# Tuning an antibody against a bacterial acylphosphatase

The target was a bacterial acylphosphatase: MKAIRLTISGRVQNVGYRRWFENQANKLGVKGYVKNLDTGDVEALVIGEETTLNILIEHGYIGPLRAEVQNIQQKEIVQFIEYTDFKMLR

The starting binder was an antibody Fv: VH: QVELVQSGAEVKKPGESLKISCKGSGYNIKYMVIGWVRQAPGKGLEWMGEIRFKDLDIEYSPSFQGQVTISADKSISTAYLQWSSLKASDTAMYYCARVKPLVNIPQYWGQGTLVTVSS VL: DIALTQPASVSGSPGQSITISCTGTSSDSVSIDSVSWYQQHPGKAPKLMIYEASKRYSGVSNRFSGSKSGNTASLTISGLQAEDEADYYCSSYDYILKITVFGGGTKLTVL

A model of the two together, with the target as the first chain:
């Protein structure tokens, strides 16, 4: 089990990205959250097996049709609070 | 900005070889899929095939398998469409398109390359 | 071998609404539920207008709408304008052949 904080930049707000990302995470059994930042970026915390998280991150570079992802910064989180699900936050 | 720029128009004779190009810019090439579309004069759109840049995997439409070669050079973000021996019936407009992965929807299109093959 | 059937032409007058149909021939590999619509003006590349049967692409006028019923997808253009005169193609993905499929195209004339 690993935890990674993602900072997702590009055309990623108001294009359905958070809802899309939530759906991808739930299909893969990944736990955590996804939310908009005031910077225009999207932040996600993703918790799961490393190979599963790599798949989710690859899907994150694609996004829904209207999104244009420029970059995804990753930071591994060594200590993290357990999550029982994956949720889109406000 | 996502942009696809194709090589210029070609006038060729039957039996000649040809390689046309489609260069992408303004997006991450690792996850791109580039398809090729033929449109004969006054006719509809025909999907020829596509190449995934991630692993250079190619899928041809059955009517074009063995008729053309699709390839790419990842280092310059460029896809190619190639004939070893042109026929008069190859006269058409050729478009490249960037396909959105996972949903498989042609989203962005090049300006087209007109190929004229006449004796 | 066409999996998507469109009328060859349709026409309408400025201000009217028109509808272009796209009917799937029955196949396990091609679905009307995932139809996209493209607009093509003479000498220009196609432009994505509608995807997933009814979703409008970025920057597309709300005069363009997509729907489906049974085995037929429909593109409706309301408030018809001269610049809408173009060829229109429906498209879907064949999941067995792993290729995109286009309908035969429909020429829209604005009278």

Antibody residues carry H: or L: for the heavy or light chain, and target residues have no prefix. Numbering is sequential along each chain. All structures and outcomes were computed, and none was measured experimentally.

The site ran from a helix bearing Glu58, His59, Tyr61 and Ile62, through a loop containing Pro64, Leu65 and Glu68, to Gln70 on a strand. Each mutant was compared with the best design so far, the working design.

## H:Q107V

H:Gln107, in CDR-H3, lay against Leu65 and hydrogen-bonded to its backbone. With valine, predicted binding was about the same, and the mutation was not kept. Valine still touched Leu65, suggesting that the hydrogen bond was dispensable here.

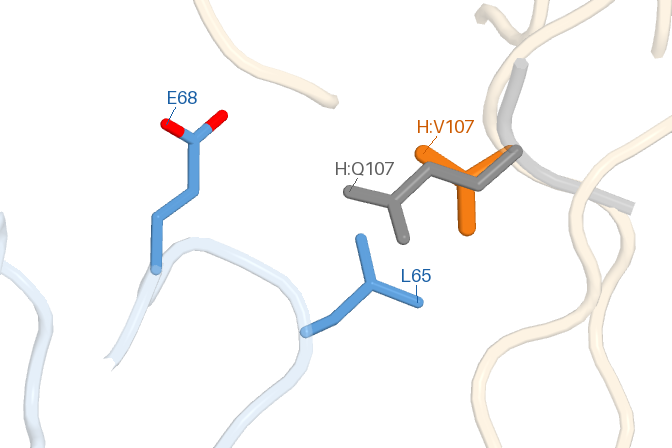
H:Q107V near Leu65 and Glu68, with the old side chain gray, the new one orange and target residues blue. Here and below, any dashes link polar atoms that lie close in one sampled model; some don't hold up in repeat predictions, and the text doesn't count them.

## H:K100V

H:Lys100, in CDR-H3, hydrogen-bonded to the backbone of Ile62, Pro64 and Ala67 and rested against Ile62 and Leu65. The mutant was a far poorer predicted binder, with no reliable placement on the target. Lysine's amine suits the exposed carbonyls at a helix end, and valine probably failed because it cannot bond to them.

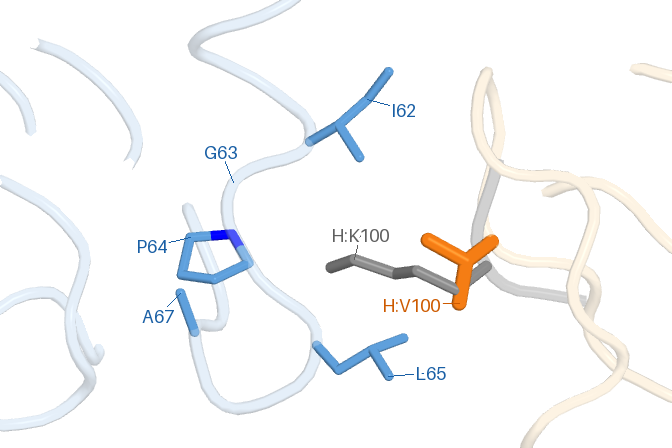
H:K100V with Ile62, Pro64, Leu65 and Ala67.

## H:K54P

H:Lys54, in CDR-H2, formed a salt bridge with Glu58. Proline left the modelled interface about as good as before and was set aside. The bridge vanished, but H:Lys30 met Tyr61 and H:Arg98 paired with Glu68, perhaps compensating.

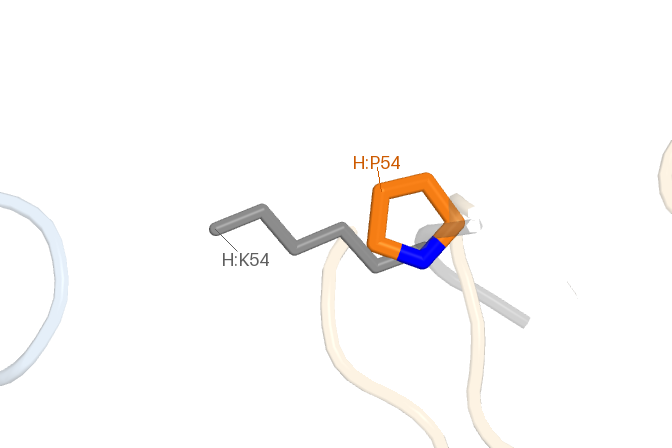
H:K54P, with the old binder laid onto the new pose and no target residue close enough to draw.

## H:Y31K, H:L102W and L:S58T

H:Tyr31 (CDR-H1) contacted Glu58 and Tyr61, H:Leu102 (CDR-H3) contacted His59 and Ile62, and L:Ser58 (CDR-L2) grazed Arg66. Together, the mutations were predicted to destabilize the complex greatly, and the pose became uncertain. Tryptophan may have crowded the helix, but its effect was not isolated.

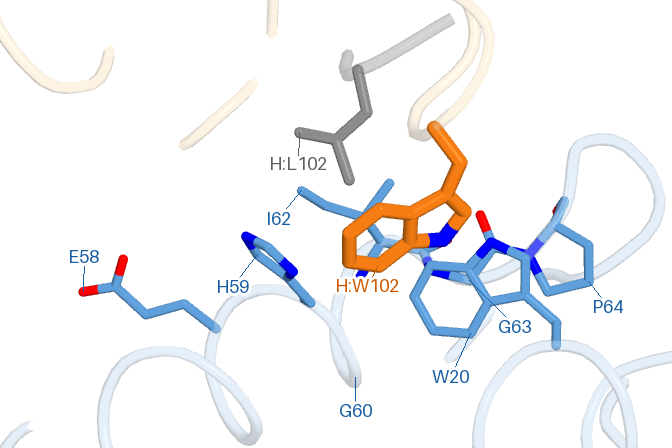
H:L102W laid onto the earlier pose, near Trp20, His59 and Ile62.

## H:Y108L, L:Y51F and L:Y57W

H:Tyr108 (CDR-H3) hydrogen-bonded to Glu68, while L:Tyr51 (framework) and L:Tyr57 (CDR-L2) leaned on Leu65. The modelled interface deteriorated, leaving no trustworthy pose. Losing the bond to Glu68 or reshaping the surface around Leu65 could have been responsible.

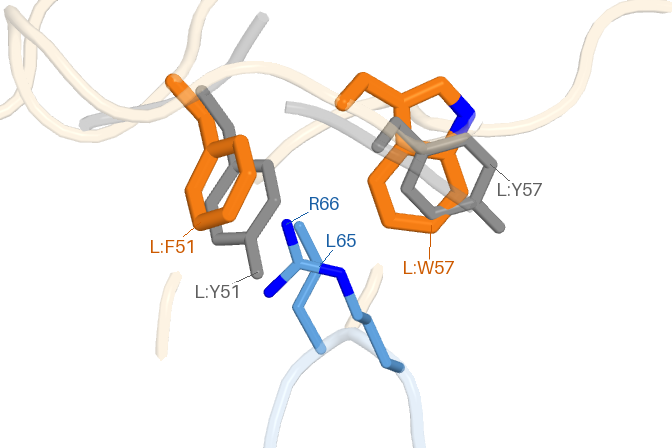
L:Y51F and L:Y57W beside Leu65 and Arg66.

## H:K100M

Methionine replaced the lysine that bonded to the backbone of Ile62, Pro64 and Ala67. This made a much poorer predicted binder, which could not be placed with confidence. Methionine approximates lysine's shape without its amine, so length alone was apparently insufficient.

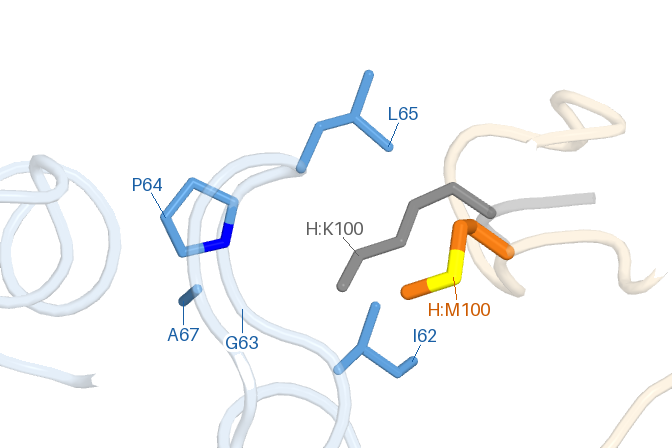
H:K100M with Ile62, Pro64, Leu65 and Ala67.

## H:Y31K

This time H:Tyr31, which lay against Glu58 and Tyr61, changed alone. The mutation was predicted to destabilize the complex, and no dependable pose emerged. Lysine could in principle pair with Glu58, but the ring's broad contact with the helix was probably worth more.

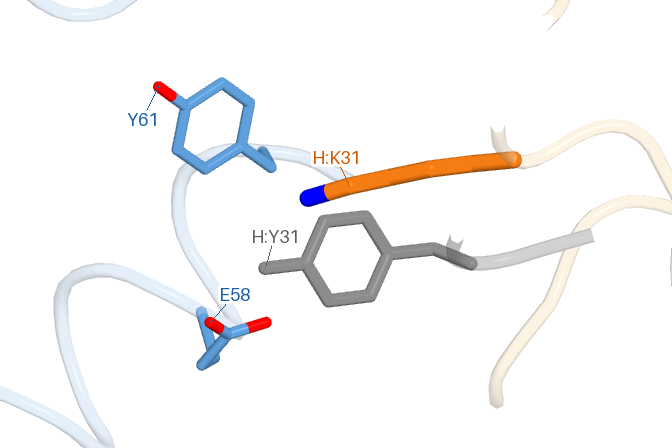
H:Y31K beside Glu58 and Tyr61.

## H:K54R

H:Lys54, the salt-bridge partner of Glu58, became arginine. Predicted binding hardly moved, so lysine stayed. Arginine preserved the bridge, but since proline had done as well without it, this pairing seemed optional.

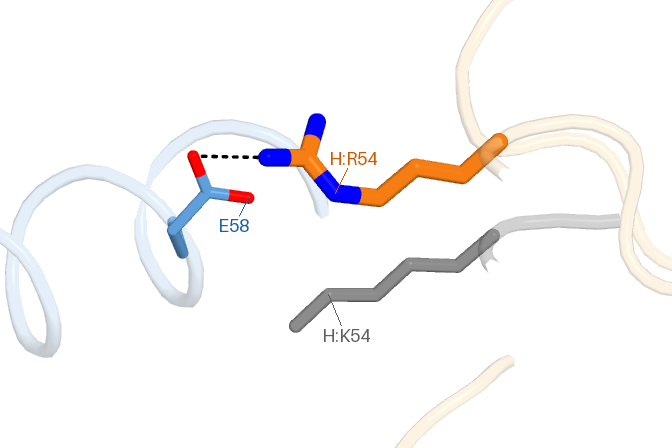
H:K54R beside Glu58.

## L:I99L

L:Ile99, in CDR-L3, had no consistent contact with the target. The mutant was an equivalent predicted binder and was not adopted. Leucine also stayed clear, which likely explains the indifference.

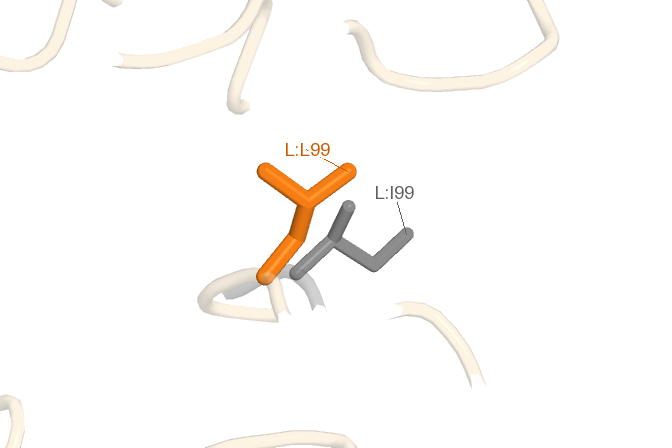
L:I99L, with no target residue close enough to draw.

## H:K100L, H:I105Y and H:Y108W

Within CDR-H3, H:Lys100 held the target's backbone, H:Ile105 touched Leu65 and H:Tyr108 bonded to Glu68. The modelled interface deteriorated sharply, and the antibody's position became unreliable. Given the earlier single mutants, losing the lysine could have sufficed, so the new aromatics could not be judged.

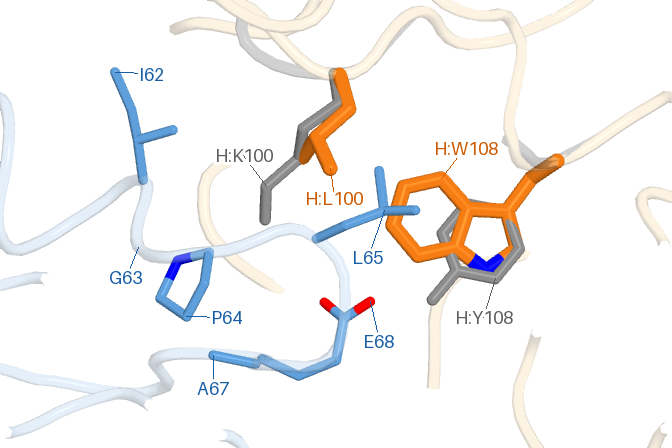
H:K100L and H:Y108W laid onto the earlier pose, near Ile62, Pro64, Ala67 and Glu68.

## H:Y27V

H:Tyr27, in CDR-H1, made no lasting contact with the target. Valine gave a better predicted binder, which became the working design.

Valine itself only brushed Glu68 and Gln70. However, H:Asn28 gained a hydrogen bond to the Gln70 backbone, H:Tyr31 gained one to Glu58, and H:Arg98 formed a salt bridge with Glu68. The smaller side chain may have let its neighbours settle closer to the target.

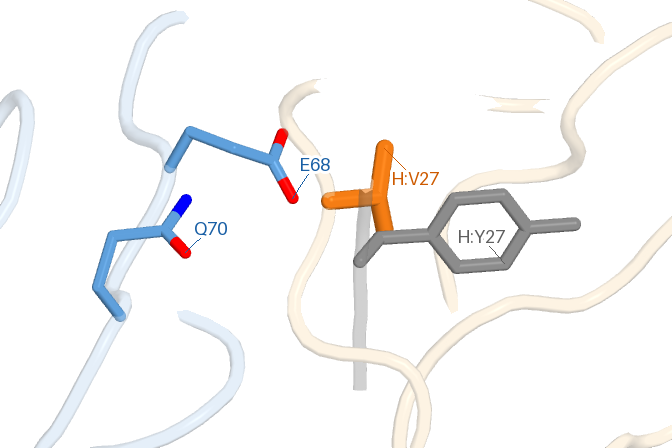
H:Y27V near Glu68 and Gln70.

## H:V99T, H:V103I and L:K55E

H:Val103 (CDR-H3) just reached Leu65, while H:Val99 (CDR-H3) and L:Lys55 (CDR-L2) had no regular target partner. The combination was predicted to stabilize the complex, and all three mutations were carried forward.

Isoleucine packed against Leu65, the other two stayed out of contact, and a hydrogen bond from the H:Gly26 backbone to Gln70 was lost. Fuller hydrophobic cover of Leu65 is a plausible reason, though no mutation was tested separately.

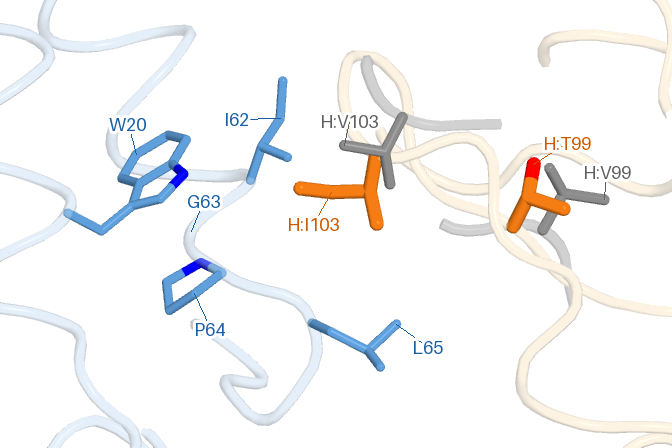
H:V103I and H:V99T with Trp20, Ile62, Pro64 and Leu65.

## H:R98H

H:Arg98, at the base of CDR-H3, now paired with Glu68. With histidine, the modelled interface deteriorated severely. Histidine made no steady contact, and both the H:Val2 contact with Glu68 and the H:Lys54 bridge disappeared. New hydrogen bonds, from H:Tyr108 to Glu68 and H:Lys100 to the Leu65 backbone, did not compensate. Shorter and mostly uncharged, histidine was probably a poor partner for Glu68.

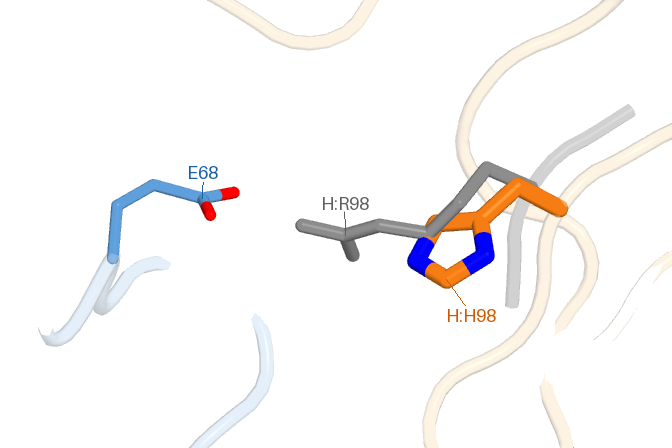
H:R98H near Glu68.

## H:G26V

H:Gly26, in CDR-H1, no longer had a steady target contact. The modelled interface improved with valine, which joined the working design. Valine did not engage the target either, although neighbouring H:Val27 settled against Gln70 and H:Lys100 stopped touching Leu65. The loop may have shifted, but the contacts did not clearly explain the gain.

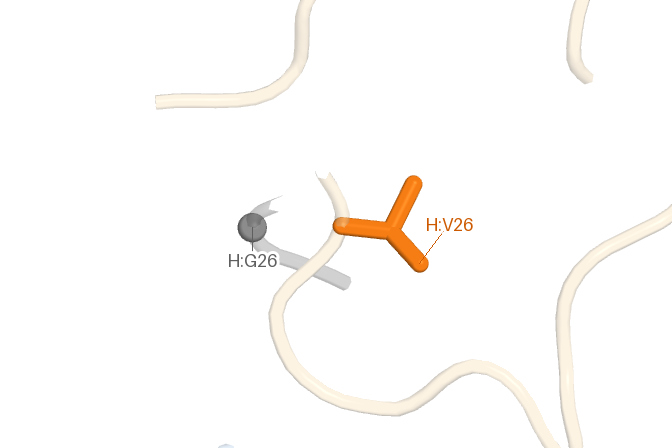
H:G26V, with no target residue close enough to draw.

## H:Q107M

H:Gln107 still touched Leu65 and bonded to its backbone. Methionine was predicted to destabilize the complex markedly. It kept the packing and lost the bond, just as valine had done harmlessly. Perhaps the longer hydrophobic chain fitted badly, or the bond mattered more in this later design.

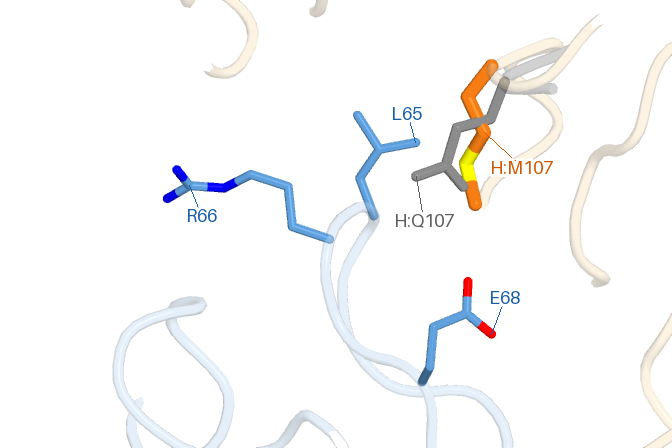
H:Q107M with Leu65, Arg66 and Glu68.

## H:K100M, revisited

In the updated working design, H:Lys100 retained its bonds to Ile62, Pro64 and Ala67. Methionine again gave a far poorer predicted binder without a credible pose. The intervening gains apparently could not replace the amine.

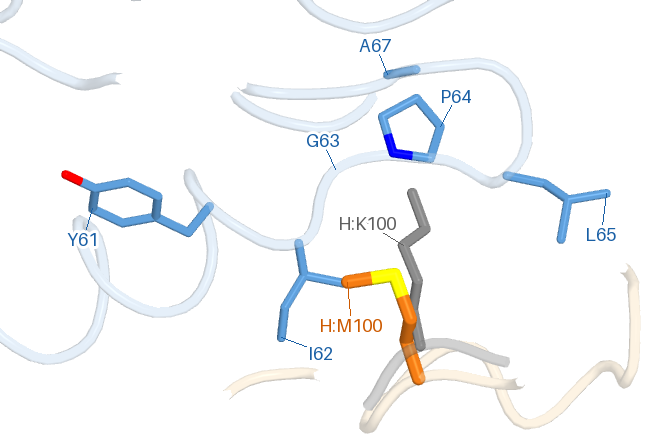
H:K100M with Tyr61, Ile62, Pro64 and Ala67.

## H:R98Y, H:P101M and H:L102V

In CDR-H3, H:Arg98 paired with Glu68, H:Pro101 touched Ile62, and H:Leu102 touched His59 and Ile62. These mutations were predicted to destabilize the complex strongly.

Methionine contacted Glu58 and Ile62, valine kept leucine's partners, and H:Ile103 reached Trp20. But tyrosine lost the Glu68 bridge, H:Val2 left Glu68, and H:Lys30 and H:Tyr31 lost their polar bonds to Glu58. Arginine's removal was a likely contributor, given H:R98H, though the others may have shared the blame.

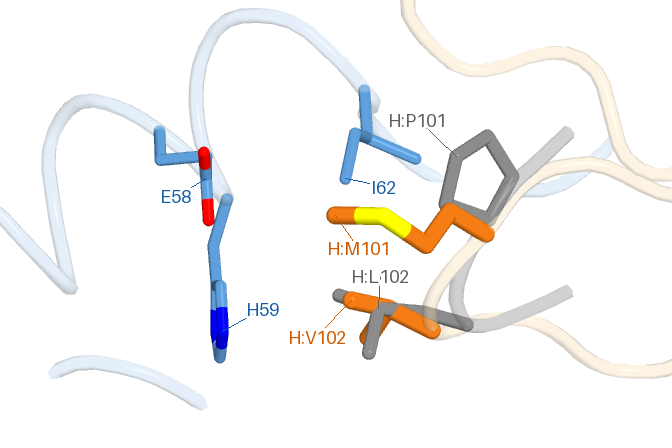
H:L102V and H:P101M beside Glu58, His59 and Ile62.

## The final design

The best design combined H:G26V, H:Y27V, H:V99T, H:V103I and L:K55E: VH: QVELVQSGAEVKKPGESLKISCKGSVVNIKYMVIGWVRQAPGKGLEWMGEIRFKDLDIEYSPSFQGQVTISADKSISTAYLQWSSLKASDTAMYYCARTKPLINIPQYWGQGTLVTVSS VL: DIALTQPASVSGSPGQSITISCTGTSSDSVSIDSVSWYQQHPGKAPKLMIYEASERYSGVSNRFSGSKSGNTASLTISGLQAEDEADYYCSSYDYILKITVFGGGTKLTVL

It was a far better predicted binder than the start, with a confidently modelled interface.

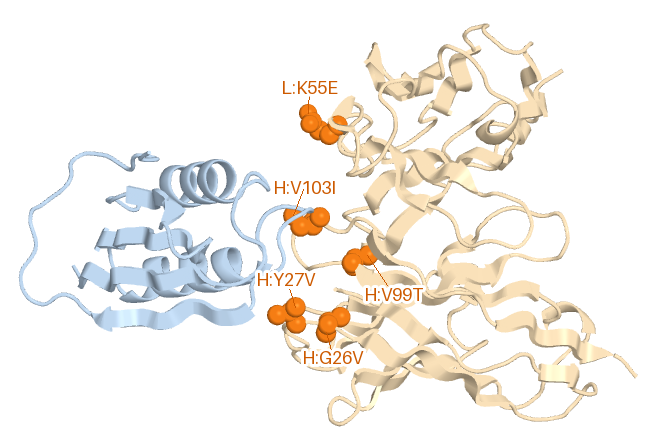
The final complex, with the target pale blue, the binder pale orange and mutated side chains as orange spheres.

## What this target wants

The predictions favored two positively charged anchors: lysine at H:100 for the backbone of Ile62, Pro64 and Ala67, and arginine at H:98 for Glu68. They also favored tyrosine over lysine at H:31, against the helix, and valines at H:26 and H:27, the latter meeting Gln70.

Hydrophobic contacts surrounded these anchors. H:Pro101 and H:Leu102 covered Ile62, while H:Ile103, H:Ile105, H:Gln107, L:Tyr51 and L:Tyr57 enclosed Leu65, though most were varied only in groups. H:54 and L:99 tolerated the substitutions tried.

The models argued against hydrophobic replacements for H:Lys100, giving up H:Arg98, and methionine at H:107. Added packing was not predicted to make up for a lost charged anchor.